# Tuning a nanobody against a Spiroplasma stress response protein

The target, an Asp23/Gls24 family envelope stress response protein from an unclassified Spiroplasma (possibly one domain of it): MYLNVKQSEKGSINIAEGVVAGILKEQINRFILKSVKDFDIRVFISSDRSIYITINMFLSKTEDAITLSESAIIASVNKSVKTLTNLTPKNVAFAYIKK

The starting binder, a nanobody (VHH): QVQLQESGGGLVQPGGSLRLSCTASESIRSIVVIGWYRQISGKERELVARIFISVSYIDYSDSVKGRFTITRDNTKNTVYLQMNSLKRGDTAVYYCNAIVRREGDLEQIWGQGTQVTVSS

In silico complex, binder last:
Amino acid sequence: MYLNVKQSEKGSINIAEGVVAGILKEQINRFILKSVKDFDIRVFISSDRSIYITINMFLSKTEDAITLSESAIIASVNKSVKTLTNLTPKNVAFAYIKK
Amino acid sequence: QVQLQESGGGLVQPGGSLRLSCTASESIRSIVVIGWYRQISGKERELVARIFISVSYIDYSDSVKGRFTITRDNTKNTVYLQMNSLKRGDTAVYYCNAIVRREGDLEQIWGQGTQVTVSS
């Protein structure tokens, strides 16, 4: 996927971010432990065409500890984004949120 | 194994039209993206048009917008590229490309390419 920021209105950039996020959610689902209540992926594409990815992990209030291979998830995300966009993300960040 | 078969290339005059087709050899419920790239001699392969299957989103390169149209035949696992108002600069080898999900990974599958030559 080649993202053309110069021709994109804000709405077009948001659609590309949403498309990539949806595909990535499918790609990393296999790494998610059942103790994770839910997760989402947010993709941000800056005006200089840098890609930033945040993965939000929603935990139950009773979950004290999880075992998750962040490095395996990051590797999968980097590979998938490279395949989809021909770019590698500048950052892949995790947030753990108890609900 | 998934294979892509292209057809429809050839020689055409400037201003003319061609229609390319690409058929997947097997049932591909795992296709995430399908479309067309081209390689102009001496340059790197570049996107022409592609369809993101799950959301029916279509991504065109700026150089072909308004002249080329990509469509999909849901009944035949086939994608088409209608190329109108062809210019000498459209001369290239056109490749069908699919991104498929296999064993939790995304893989690119390429066709063998079909030559399009725009010349008077």

The site was a mostly helical face of the target. Hydrophobic I15, V19, I23 and L84 lay alongside polar Q27, S80 and T83 and charged E26, R30 and K79. The nanobody's CDR1 and CDR2 loops met the hydrophobic residues, while CDR3 reached across to the polar and charged ones.

All structures and binding effects here are model predictions, not experimental findings. Each trial mutated the parent sequence, meaning the best design up to that point. Mutations are always on the binder, which is numbered sequentially rather than by an antibody scheme, and the residues they touch are the target's.

Trial 1. The mutations were V55->T + I99->T + D105->N + L106->I. In CDR2, V55 had touched target V19. In CDR3, I99 had rested on T83 and L84, D105 had formed salt bridges with R30 and K79, and L106 had nestled among Q27, S80, T83 and L84. The binder bearing these mutations was predicted to underperform the parent sequence by a wide margin. It could not be placed reliably, but losing a charge and making two hydrophobic contacts more polar were plausible costs.

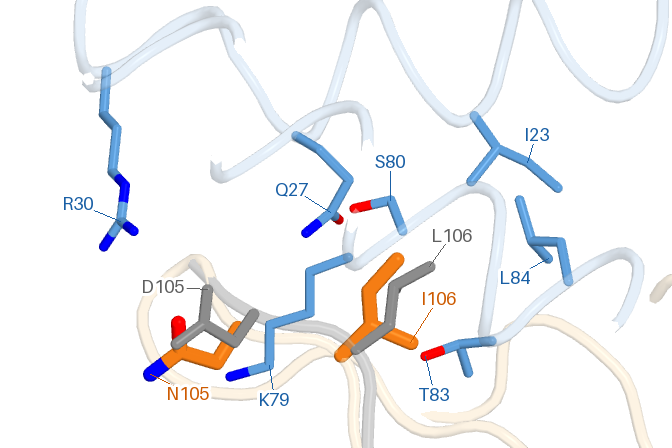
L106->I and D105->N laid onto the parent's pose near target R30, K79 and L84, with old side chains gray, new ones orange and target residues blue. Throughout, dashed lines are the polar contacts of just the one model drawn; the discussion ignores those that don't recur across predictions.

Trial 2. Next came Y57->F + R101->K + L106->S + Q108->Y. CDR2's Y57 had leaned on target I15. In CDR3, R101 had lain against E26 and hydrogen-bonded to Q27, L106 had sat by L84, and Q108 had grazed T83. Predicted affinity fell sharply, and no dependable pose emerged. Serine may have left much of the leucine's space empty.

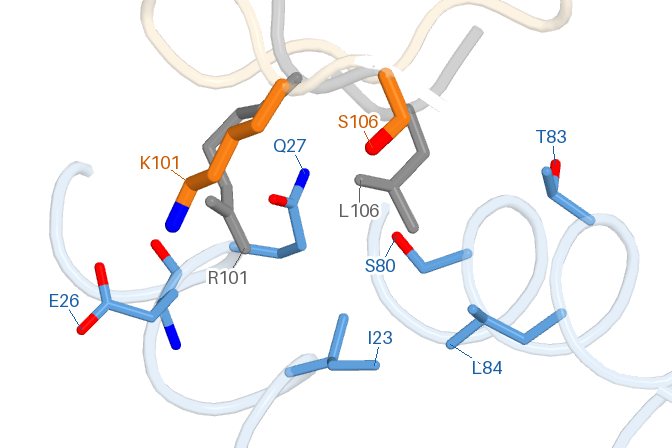
L106->S and R101->K laid onto the parent's pose near target E26, Q27 and L84.

Trial 3. In F52->H + E103->G, the CDR2 phenylalanine had covered target V19 and I23, and the CDR3 glutamate's backbone had hydrogen-bonded to R30. For predicted binding, the pair was detrimental. The pose was uncertain, though a polar histidine probably suited that greasy patch less well, and glycine may have loosened the loop.

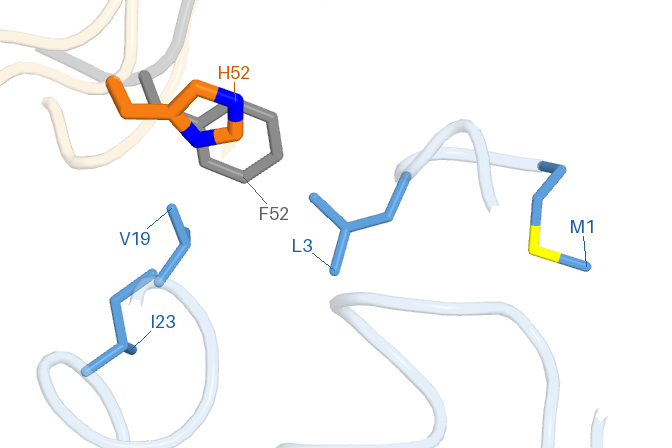
F52->H beside target V19 and I23.

Trial 4. I99->F + G104->D changed two CDR3 residues, one touching target T83 and L84, the other bonding to Q27 through its backbone. Binding was modelled for the pair, which hurt it badly and left no convincing pose. The ring may have been too bulky, or the aspartate's charge awkward so near the target's surface.

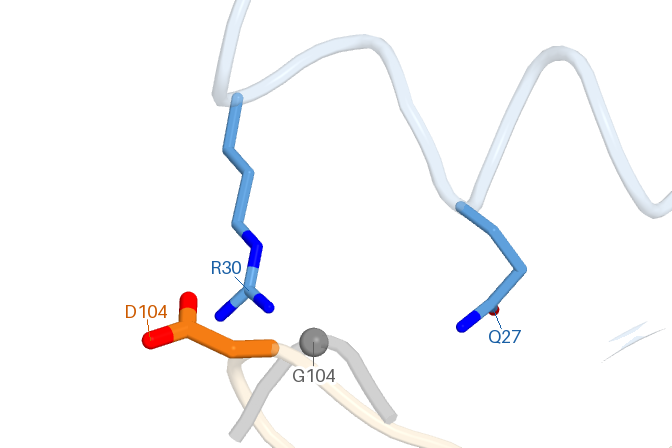
G104->D laid onto the parent's pose beside target Q27 and R30.

Trial 5. I58->T + D105->E combined a CDR2 position that had no steady contact with the CDR3 aspartate bridging target R30 and K79. With these mutations, the binder was predicted to bind more tightly, and it became the parent sequence. E105 paired with R30 alone, T58 stayed clear of the target, and binder E103 lost its backbone bond to R30. An acid still faced the basic patch, but the contacts did not explain the gain.

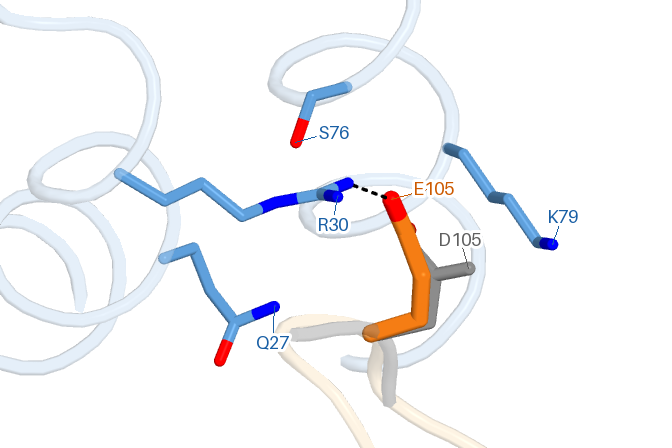
D105->E near target R30 and K79.

Trial 6. The mutations were R50->N + V55->Y + R101->K + E103->L. In CDR2, R50 had hydrogen-bonded to the backbones of target Y2 and L84, and V55 had touched V19. In CDR3, R101 had engaged Q27 and formed a salt bridge with E26, while E103 had brushed R30. This binder was predicted to fall far short of the parent sequence. Its position was unresolved, but asparagine was perhaps too short to reach the backbone groups that R50 had held.

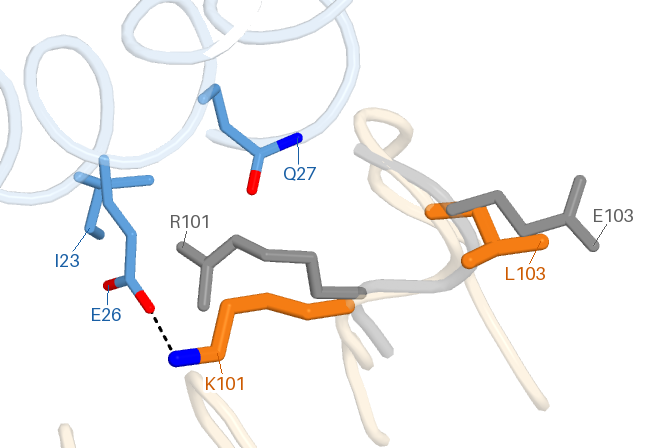
R101->K and E103->L near target I23, E26 and Q27.

Trial 7. F52->N + Y57->V + G104->D replaced the CDR2 rings lying over target I15, V19 and I23, plus the CDR3 glycine bonded to Q27. Computed affinity dropped steeply, with no trustworthy pose. Two smaller side chains would likely leave much of the hydrophobic patch uncovered.

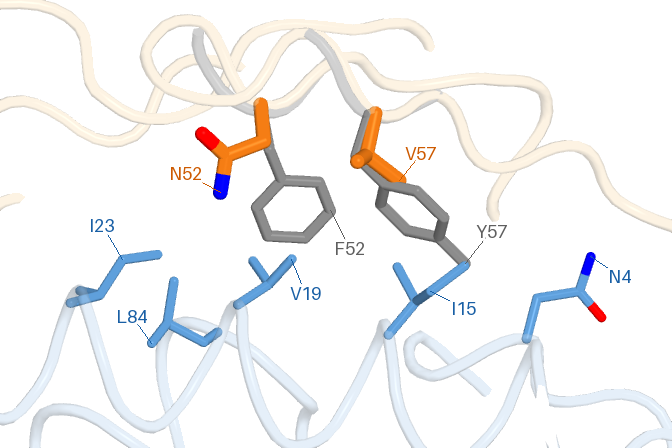
Y57->V and F52->N laid onto the parent's pose near target I15, V19 and I23.

Trial 8. In V32->D + R101->L + Q108->K, CDR1's V32 had touched target I23, while CDR3's R101 had held E26 and Q27, and Q108 had rested on T83. The set was strongly detrimental to predicted binding. No pose was reliable enough to inspect, but a charge against I23 would be costly, and leucine could not hydrogen-bond to Q27.

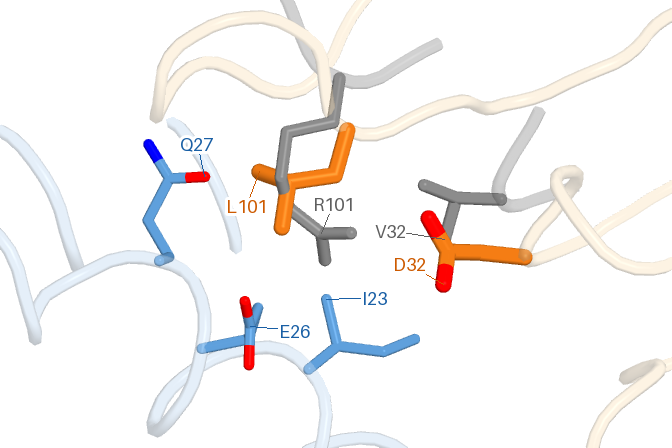
R101->L and V32->D near target I23, E26 and Q27.

Trial 9. Y57->M + G104->Y altered the CDR2 tyrosine on target I15 and V19 and the CDR3 glycine bonded to Q27. Binding was computed for the pair, which weakened it. M57 only skimmed V19, while Y104 lay on F31 and bonded through its backbone to S76. Binder E105 lost its salt bridge with R30, and Q108 left T83. The new tyrosine contacts apparently did not repay these losses.

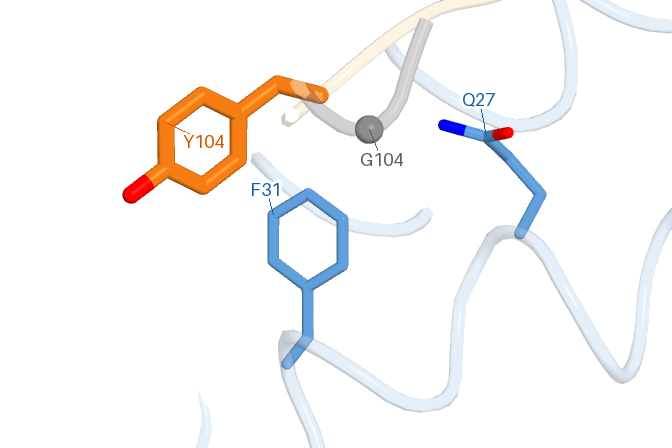
G104->Y near target Q27 and F31, with the old binder laid onto the new pose.

Trial 10. The mutations were S54->R + R101->N + G104->Y + Q108->M. CDR2's S54 had made no steady contact. In CDR3, R101 had held target E26 and Q27, G104 had bonded to Q27, and Q108 had touched T83. With all four, the binder was expected to bind more tightly, and it became the parent sequence. The pose shifted. N101 gave up E26 but kept a hydrogen bond to Q27, M108 rested on T83, and R54 had no steady partner. Y104 retained the backbone bond and laid its side chain against Q27 and R30. That added surface may have helped, though the same mutation had fared differently in trial 9, so its surroundings seemed to matter.

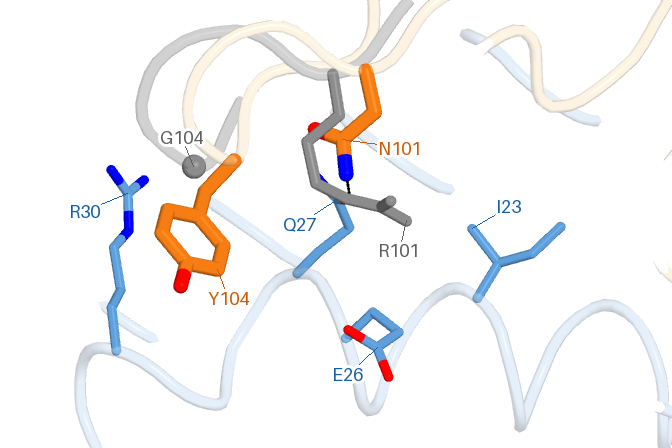
G104->Y and R101->N near target E26, Q27 and R30.

Trial 11. V33->T + I34->M + E103->D worked at the margins. In CDR1, V33 had grazed target L84 and I34 had no steady contact, while CDR3's E103 had brushed R30. The binder bearing them was predicted to outperform the parent sequence and took its place. T33 and M34 made no lasting contact, and D103 still only brushed R30, so the gain had no clear source at the mutated sites. In this model, binder R54 formed a salt bridge with target E26.

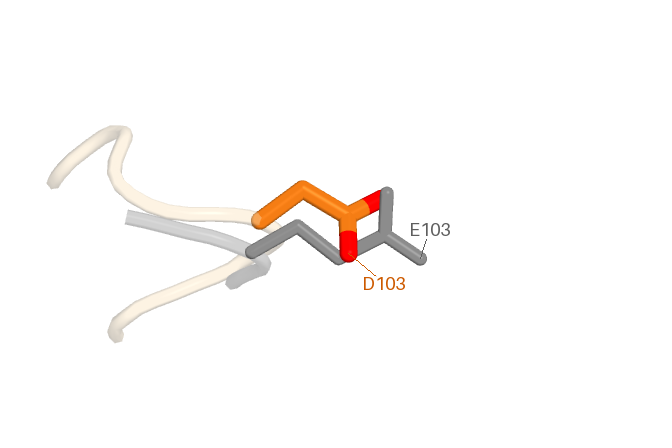
E103->D, with no target residue close enough to be drawn.

Trial 12. V32->I + F52->L + Y104->Q + L106->V touched all three loops. V32 had met target I23, F52 had covered V19 and I23, Y104 had lain on Q27 and R30, and L106 had sat among I23, Q27, S80, T83 and L84. Predicted affinity decreased greatly, and the binder found no secure pose. Three of the swaps stayed hydrophobic, hinting that shape mattered too, although losing the tyrosine could also have been responsible.

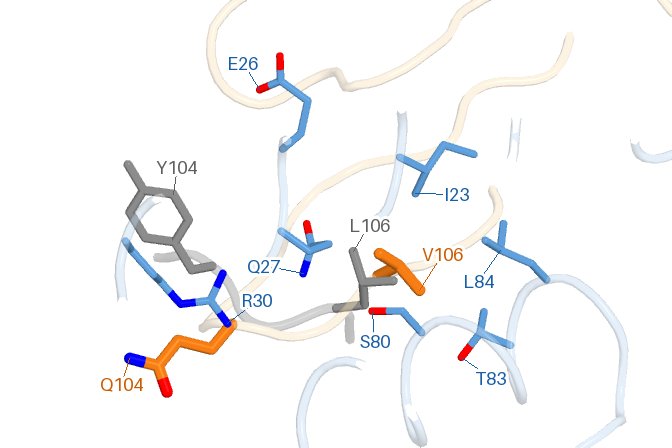
L106->V and Y104->Q near target Q27, R30, T83 and L84.

Trial 13. F52->R + L106->G replaced the CDR2 and CDR3 residues that shared target I23 and reached V19 and L84, respectively. For modelled binding, the pair was severely detrimental, with no credible pose. It probably put a charge on one hydrophobic surface while leaving another bare.

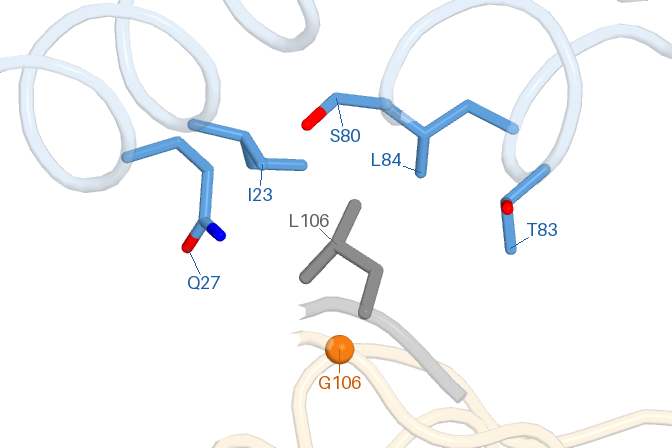
L106->G laid onto the parent's pose near target I23, Q27, S80, T83 and L84.

Trial 14. In Y57->T + Y104->E + L106->N, CDR2's Y57 had spanned target I15, A16 and V19. In CDR3, Y104 had covered Q27 and R30, and L106 had sat between I23 and L84. Binding was modelled for the trio, which hurt it greatly. The placement was doubtful, but smaller polar side chains presumably could not replace so much packing, even with a glutamate available to R30.

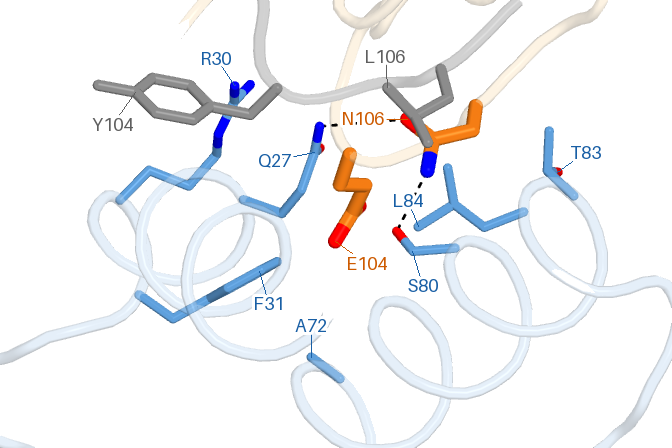
L106->N and Y104->E near target Q27, R30, T83 and L84.

Trial 15. F52->W + R54->E + V55->K + D59->F were all in CDR2. F52 had covered target V19 and I23, R54 had paired with E26, V55 had touched V19, and D59 had grazed Y2. With these mutations, the binder was predicted to bind far more loosely. The pose shifted, and although W52 still met V19 and I23, none of the other three held a steady contact. Reversing the charge near E26 and putting lysine by V19 were plausible causes.

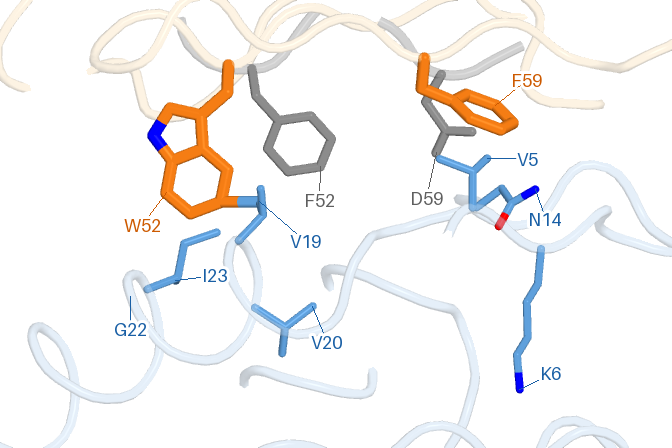
F52->W and D59->F, with target residues including V19 and I23.

Trial 16. F52->M + Y57->L + N101->Y exchanged the CDR2 rings over target I15, A16, V19 and I23, and the CDR3 asparagine bonded to Q27. This binder was predicted to do much worse than the parent sequence. M52 met M1, A16 and V19 but not I23, and L57 lay on S12, I15 and A16. Y101 touched I23, E26 and Q27 and hydrogen-bonded to E26. Elsewhere on the binder, V55 gained I15 and Y104 gained E26, but Y104 and L106 lost their packing on Q27, and E105 lost its salt bridge with R30. The new contacts seemed a poor trade for the old CDR3 arrangement.

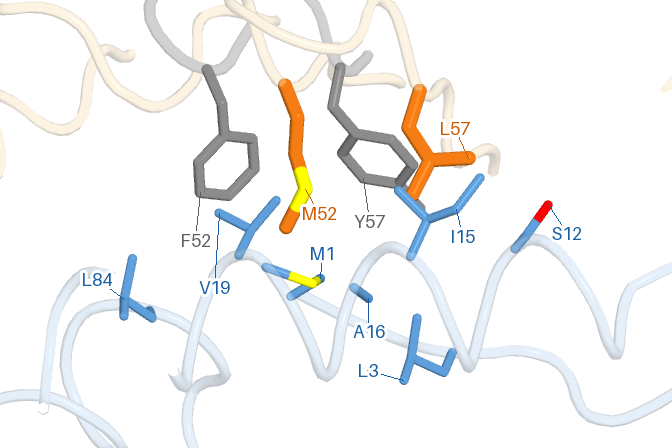
Y57->L and F52->M near target M1, I15, A16 and V19.

The best design was the one from trial 11, which carried the mutations of trials 5, 10 and 11: QVQLQESGGGLVQPGGSLRLSCTASESIRSIVTMGWYRQISGKERELVARIFIRVSYTDYSDSVKGRFTITRDNTKNTVYLQMNSLKRGDTAVYYCNAIVNRDYELEMIWGQGTQVTVSS

It was predicted to bind far better than the starting nanobody, with moderate confidence in the modelled interface. In that model, binder E105 bridged both R30 and K79, and framework residues Y37 and L47 rested on target M1.

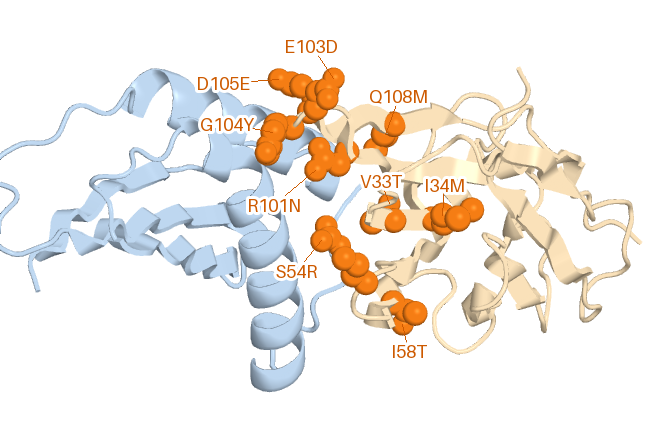
The whole final complex, with the target pale blue, the binder pale orange and side chains that differ from the start as orange spheres.

What did this target want? Every trial changed several residues, so lessons about single positions remain inferences. The predictions favored a well-fitted hydrophobic core on the binder: aromatic F52 and Y57 over target I15, A16, V19 and I23, small V32 and V55 beside them, I99 on T83 and L84, and leucine at 106 among I23, Q27, S80, T83 and L84. Around that core, they favored R50 reaching the backbone of target L84, a positive charge at 54 for E26, a hydrogen-bonding asparagine at 101 for Q27, and an acid at 105 for R30 and K79. Tyrosine at 104, over Q27 and R30, and methionine at 108, on T83, were favored as part of the set that included R54 and N101.

The predictions argued against putting charged or small polar side chains in the core, and against acids at 104. Even conservative swaps deserve caution, since every variant that altered binder position 52, 55, 57, 99 or 106 was predicted to bind worse than its parent. The computed gains came with that core intact and the residues around it retuned.